Nanobody substitutions at a helical surface of a Kaistella carnis peroxiredoxin family protein

A helix that presents aromatic rings among charged and polar side chains poses a mixed chemical problem: a binder must cover the rings without depriving their polar neighbours of water or hydrogen-bond partners. The site considered here, on a peroxiredoxin family protein from Kaistella carnis, is such a helical surface, together with an adjoining loop. All structures and effects on binding are computed rather than measured.

The target sequence is: MSCKIILKNAAISALIFGSSWCSACPEELLQISGLYSKWKEQGVEVVFVSLDTDAEVFKKFVDRFPFISISDYKKWESPAVKNYHIFETPTIFLLDKNRKIILRPNDAKQLDSWIDFYLIKGNQ

The starting nanobody sequence is: EVQLLESGGGLVQPGGSLRLSCAASGRISDAADMAWFRQAPGKERELVSEIYYRGGTRYADSVKGRFTISRDNSKNTLYLQMNSLKPEDTAVYYCNALYMEGGRFVNYWGQGTLVTVSS

A model of the two together, with the target as the first chain:
């Protein structure tokens, strides 16, 4: 399932790049998991794109997360990583309904606040 | 276009207090985010404190418990109350505001106000 298909109906979406081997990623993804139920009710979708290269490691890592998680197991050679110019993890993008990057939050707190602002002021 | 003007900087002894103000030409209640940053000589600009659209706040660990960010929408002014000042707080302090204009997010910066903490 591609990111384009997953995000096609969302007014605003969060796209997160990370991995099981990224030391900051587990805590960040857990904080996002705690916010996801609220965001989904508001029409916000979340996709986690993993740079993991081992399918069993990936599946074990993402089993705890409620949002869609995908990996092509190509690490830095992934077309998604190249297309979004990912240099570090975690990297978070906020996307509009046309999948255009509108902001790059540094963490879950900024992501949540900027989602809230966009839904109030920018949703149209 | 929004213009931000900081004031209230100056020389203060360790343990002293200062209140910085940032006057805005645009309505601050419309900002997505407002913040104070600082830059000490030879260092990168760093976040000091942030206030979100709905009023939630964040502080750098080095200032937590000593500094308080606030805003007064009626005076269209952002504040930073700085207590228990230390020599390491010496820096130029910058006001920052994030707005959405024509569907785009835009950051505005003030020119800065110098705070010097020294005996």
């Amino acid at each position: 399932m591609s990111c384009k298909i997953i995000l096609k109906n969302a007014a605003i979406s969060a796209l997160i790049f990370g991995s099981s081997w990224c030391s900051a990623c587990p805590e960040e993804l857990l904080q996002i998991s705690g916010l996801y139920s609220k965001w989904k009710e508001q029409g916000v979708e979340v996709v986690f794109v993993s740079l993991d290269t081992d399918a069993e490691v990936f599946k074990k890592f993402v089993d705890r997360f409620p949002f869609i998680s995908i990996s092509d197991y190509k690490k830095w050679e992934s077309p998604a990583v190249k297309n979004y110019h990912i240099f570090e993890t975690p990297t978070i993008f906020l996307l509009d309904k046309n999948r255009k990057i509108i902001l790059r939050p540094n963490d879950a707190k900024q992501l949540d606040s900027w989602i809230d602002f966009y839904l109030i002021k920018g949703n149209q | 276009e929004v213009q931000l003007l900081e004031s209230g900087g100056g020389l203060v002894q360790p343990g002293g207090s200062l209140r910085l103000s940032c006057a805005a030409s645009g309505r601050i209640s419309d900002a997505a985010d407002m913040a104070w940053f600082r830059q000490a000589p030879g260092k990168e600009r760093e976040l000091v404190s942030e206030i979100y659209y709905r009023g939630g706040t964040r502080y750098a660990d080095s200032v937590k418990g000593r500094f308080t960010i606030s805003r007064d929408n009626s005076k269209n002014t952002l504040y930073l109350q700085m207590n228990s000042l230390k020599p390491e707080d010496t820096a130029v302090y910058y006001c920052n505001a994030l707005y959405m204009e024509g569907g785009r997010f835009v950051n505005y910066w003030g020119q800065g106000t110098l705070v010097t903490v020294s005996s």

Residues are numbered sequentially along each chain, not by an antibody scheme. In CDR1 of the starting binder, D30 forms a salt bridge with target K121, and A32 rests against target F117. In CDR2, E50 hydrogen-bonds to target Q110, Y52 meets target S113, and Y53 lies against target F117, I120 and K121, while R54 and R58 form salt bridges with target D116 and D107, respectively. In CDR3, L98 contacts target W114, M100 spans target F117, Y118, K121 and G122, and F105 covers target L103, F117 and Y118.

All substitutions are in the binder. Each mutant is made from, and compared with, the best design so far, called the reference.

1. With A to V at position 32, in CDR1, the modelled interface deteriorates sharply. The alanine methyl group sits against target F117, whereas the valine mutant cannot be placed reliably on the target. A branched side chain may be too bulky so close to the ring. The starting design remains the reference.

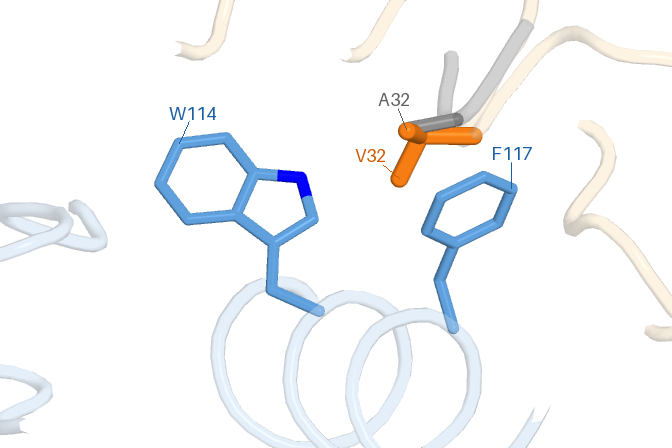
A to V at position 32, with the old side chain in gray, the new one in orange and target W114 and F117 in blue. Here and below, any dashes link polar atoms that lie close in one sampled model; the text follows the consensus of the predictions, so the two can differ.

2. The mutant carrying D to R at position 33, also in CDR1, is predicted to bind more weakly. The aspartate only grazes target Q110 and W114, and with arginine no dependable binding arrangement emerges. A long, positively charged side chain seems poorly suited to this spot, and it is not kept.

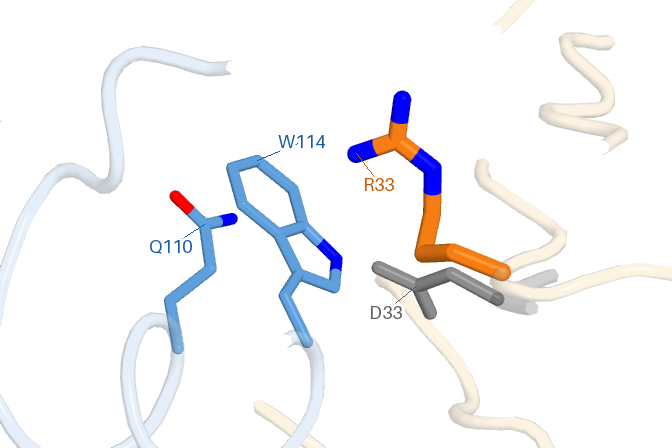
D to R at position 33, with target Q110 and W114.

3. With D to N at position 33, the modelled interface improves. In place of the aspartate's marginal contacts, the asparagine settles against target W114. The two side chains are similar in size, so the gain plausibly comes from removing the charge, since a neutral amide is easier to shield from water beside an indole ring. This mutant becomes the reference.

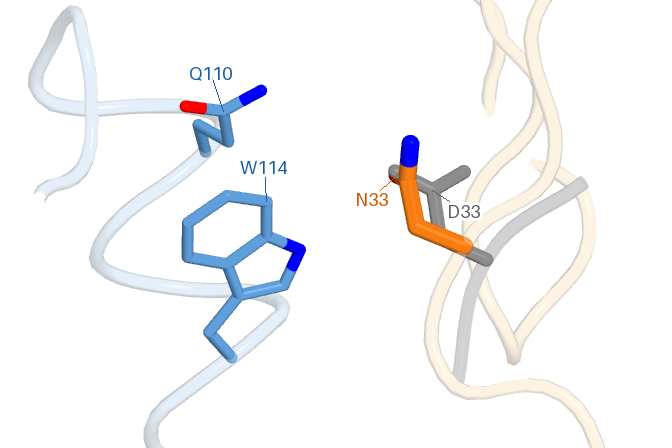
D to N at position 33, with target Q110 and W114.

4. Substituting Y to T at position 52, in CDR2, gives a mutant predicted to bind far more weakly. In the reference, the tyrosine lies against target K109 and S113, but with threonine the binder's placement becomes uncertain. The short, branched side chain probably cannot cover the same stretch of helix, and tyrosine stays.

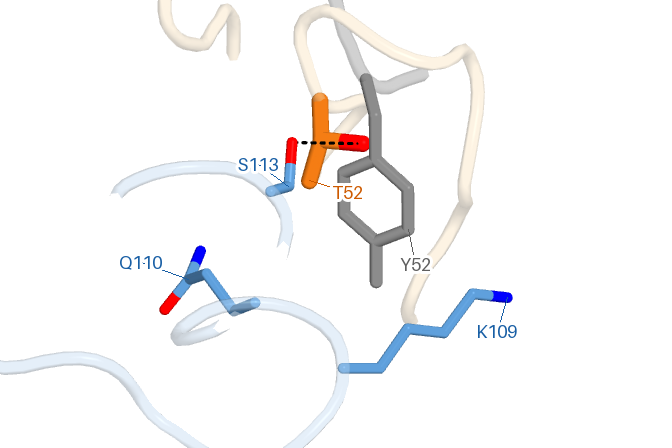
Y to T at position 52, with target K109, Q110 and S113.

5. When D to S at position 30 is combined with R to G at position 54, the modelled interface deteriorates greatly. The pair removes the side chains that form salt bridges with target K121 and D116, and no reliable complex results. Lost charge pairing or a more flexible CDR2 could be responsible, but the two substitutions cannot be judged separately. Neither is retained.

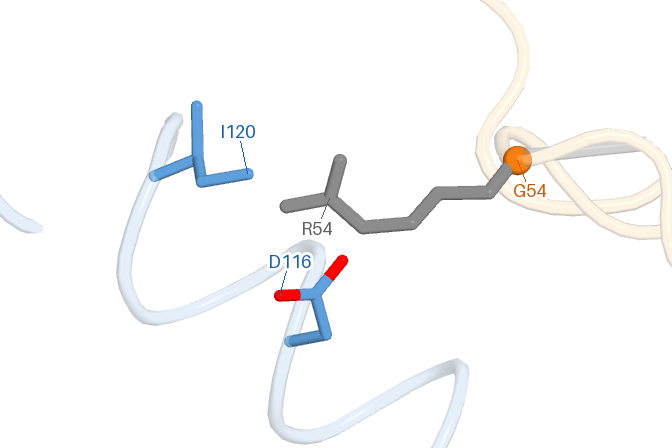
R to G at position 54, with target D116 and I120 and the mutant laid onto the earlier design's pose.

6. With M to L at position 100, in CDR3, predicted binding is essentially unchanged. Leucine keeps the methionine's contacts with target F117 and K121 but gives up those with Y118 and G122. Elsewhere, binder T57 gains a backbone hydrogen bond to target K109. The lost contacts may be dispensable, or the new bond may offset them. The reference keeps methionine.

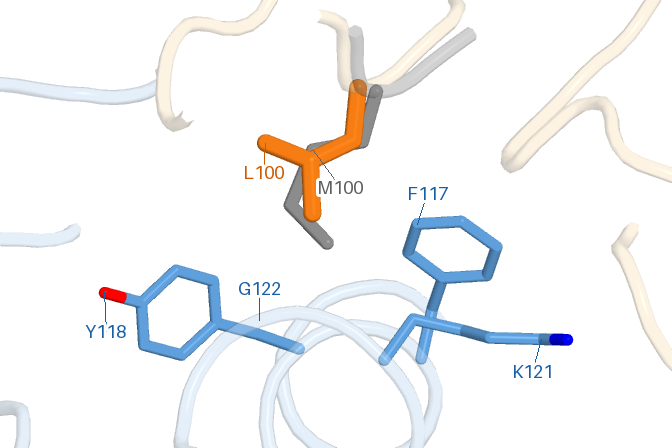
M to L at position 100, with target F117, Y118, K121 and G122.

7. The mutant with R to N at position 58, in CDR2, is predicted to bind more tightly. The arginine's salt bridge with target D107 gives way to a glancing contact, so the contacts alone do not explain the gain. One possibility is that this ion pair fails to repay the cost of desolvating and ordering a long side chain. N58 joins N33 in the reference.

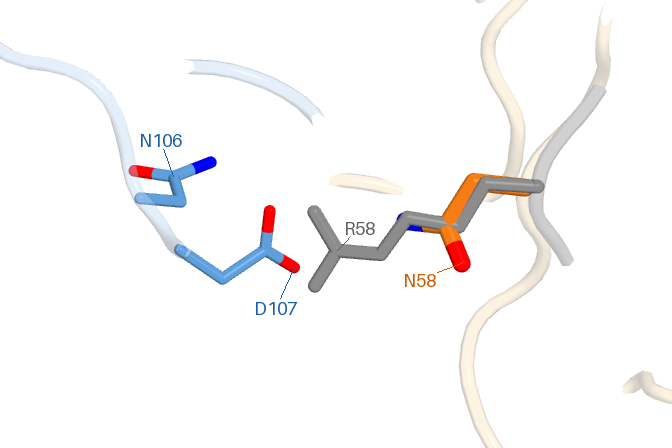
R to N at position 58, with target N106 and D107.

8. Pairing L to G at position 98 with M to L at position 100 makes the modelled interface deteriorate severely. Binder L98 lies against target L103 and W114, and M100 against the patch around target F117 and Y118, but the double mutant finds no well-defined placement. Because leucine at position 100 is tolerated in mutant 6, the loss of the side chain at position 98 is the likelier cause. The pair is discarded.

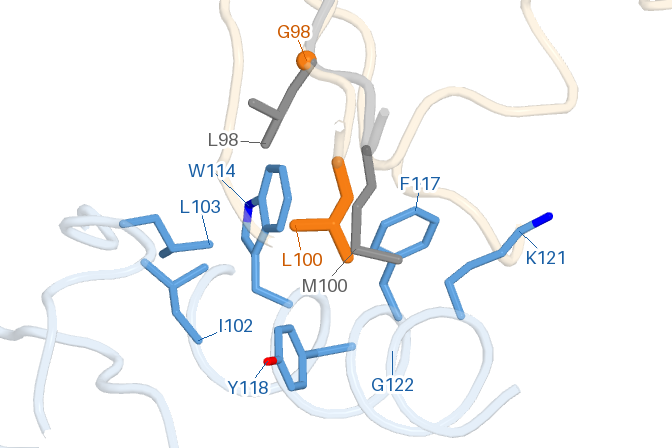
L to G at position 98 and M to L at position 100, with target residues including L103, W114, F117 and Y118.

9. With L to V at position 98, the nanobody is predicted to bind much more weakly. Leucine reaches both L103 in the target's loop and W114 on its helix, whereas the valine mutant yields no trustworthy complex. Valine is also nonpolar, but it is shorter and branches nearer the backbone, which suggests that hydrophobicity alone is insufficient. The reference stands.

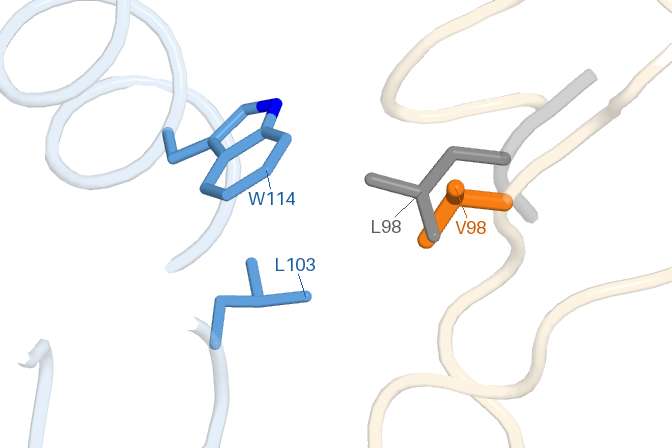
L to V at position 98, with target L103 and W114.

10. After substitution of L to P at position 98, the modelled interface deteriorates steeply. No credible arrangement replaces the leucine's contacts with target L103 and W114. Proline has less reach, lacks a backbone amide hydrogen and may distort the base of CDR3. It is not adopted.

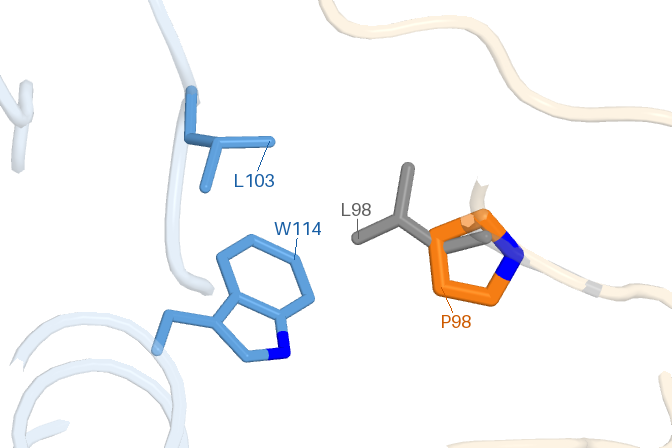
L to P at position 98, with target L103 and W114 and the mutant superimposed on the earlier design's pose.

11. The mutant carrying R to Y at position 54 is predicted to bind far more weakly. The tyrosine still lies against target D116 and also reaches target I120, but the salt bridge with D116 is gone. Added nonpolar contact apparently cannot replace this charge pairing, a reading consistent with mutant 5. Arginine is retained.

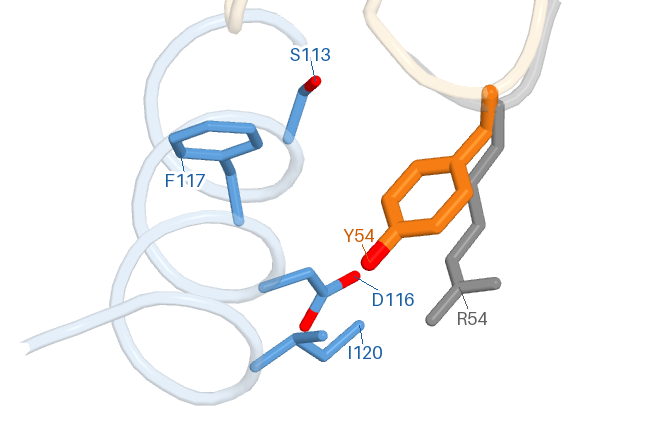
R to Y at position 54, with target S113, D116, F117 and I120.

12. With Y to Q at position 52, the modelled interface deteriorates. Glutamine preserves the contact with target S113 but loses that with target K109. Together with the larger setback for threonine, this suggests that a broad ring covers the helix better than a smaller polar side chain. The reference is unchanged.

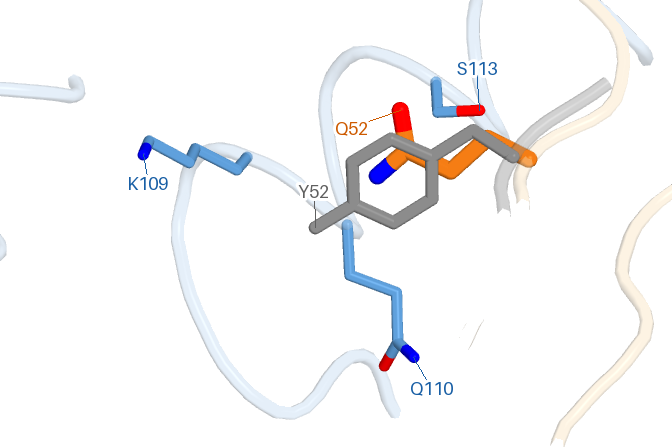
Y to Q at position 52, with target K109, Q110 and S113.

13. Substituting L to W at position 98 produces a mutant predicted to bind much more weakly. Leucine fits against target L103 and W114, but with tryptophan the binder cannot be positioned with any certainty. The indole is probably too large, and the results for smaller residues imply a space closely matched to leucine, which stays.

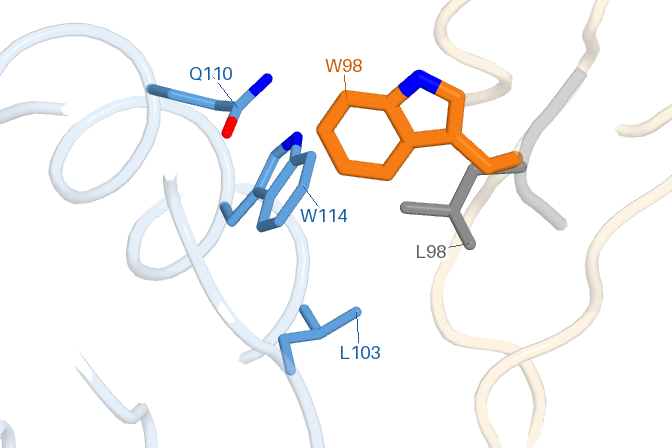
L to W at position 98, with target L103, Q110 and W114 and the mutant overlaid on the earlier design's pose.

14. With A to N at position 32, the modelled interface deteriorates greatly. The alanine's contact with target F117 gives way to an ill-defined complex. Polar asparagine and nonpolar valine fare similarly, so their shared excess of size is the simplest explanation. Alanine is kept.

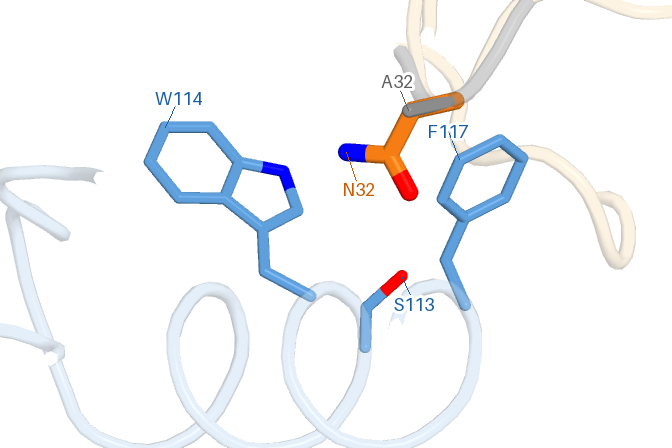
A to N at position 32, with target S113, W114 and F117 and the mutant laid onto the earlier design's pose.

15. The mutant combining Y to F at position 52 with M to L at position 100 is predicted to bind more tightly. Phenylalanine keeps the contacts with target K109 and S113 and adds target Q110, against which binder E50 now also rests. Leucine again retains target F117 and K121 while releasing Y118 and G122. Its neutral result in mutant 6 hints that losing the tyrosine hydroxyl matters more, perhaps by letting the ring sit closer. However, that comparison predates N58, and F52 is not tested alone, so the gain belongs to the pair. Both enter the reference.

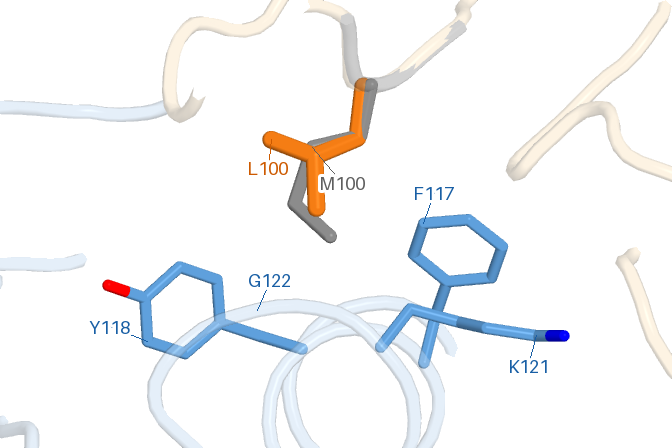
M to L at position 100, with target F117, Y118, K121 and G122.

16. With Y to F at position 53, in CDR2, predicted binding stays about the same. The reference tyrosine contacts target F117, and phenylalanine extends this to target D116 and I120 without evident benefit. The hydroxyl appears neither essential nor costly here, and the reference keeps tyrosine.

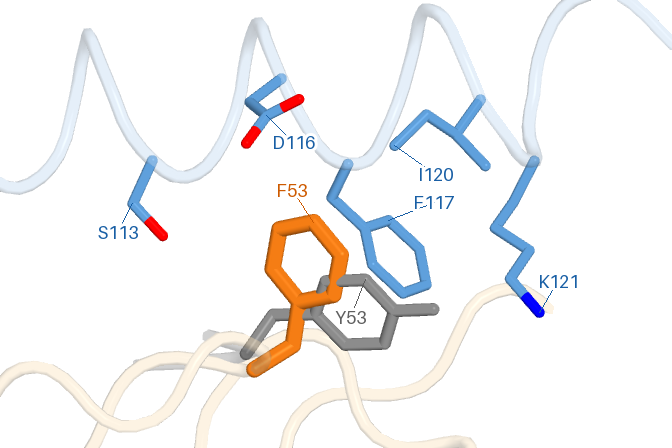
Y to F at position 53, with target S113, D116, F117, I120 and K121.

The best design overall is mutant 15, which carries D to N at position 33, Y to F at position 52, R to N at position 58 and M to L at position 100. It is predicted to bind far more tightly than the starting nanobody, although confidence in its modelled interface is only moderate.

Its sequence is: EVQLLESGGGLVQPGGSLRLSCAASGRISDAANMAWFRQAPGKERELVSEIFYRGGTNYADSVKGRFTISRDNSKNTLYLQMNSLKPEDTAVYYCNALYLEGGRFVNYWGQGTLVTVSS

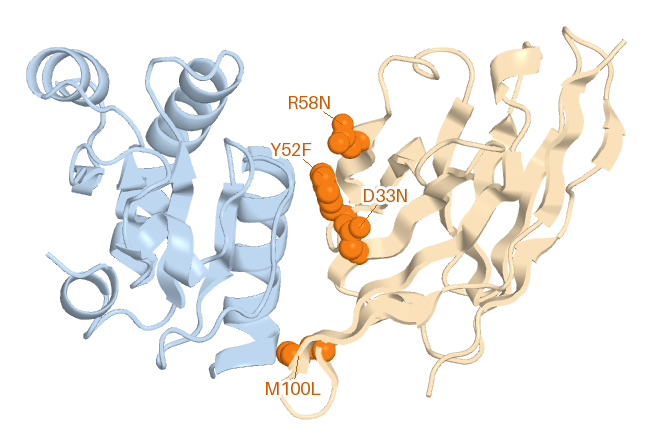
The final complex, with the target in pale blue, the binder in pale orange and the side chains that differ from the start as orange spheres.

For this target, the predictions favor closely fitted, uncharged side chains over the aromatic patch. Binder position 32 suits a residue as small as alanine against target F117, position 33 a neutral amide against target W114, and position 98 a leucine reaching target L103 and W114. Around target F117 there is more latitude, with methionine or leucine at position 100 and tyrosine or phenylalanine at position 53. Binder F105 completes the cover over target I102, L103, F117 and Y118, though no substitution tests its role.

Along the polar part of the helix, the predictions favor an aromatic ring at position 52, with phenylalanine in the best design, and an arginine at position 54 paired with target D116. Binder E50 and T57, also untested, add hydrogen bonds to target Q110 and K109, respectively. Salt bridges are not uniformly useful, since asparagine is preferred to arginine at position 58, near target D107. On this computed evidence, the changes to avoid are extra bulk at position 32, charge at position 33, loss of the ring at position 52, loss of the positive charge at position 54, and a smaller or much larger side chain at position 98.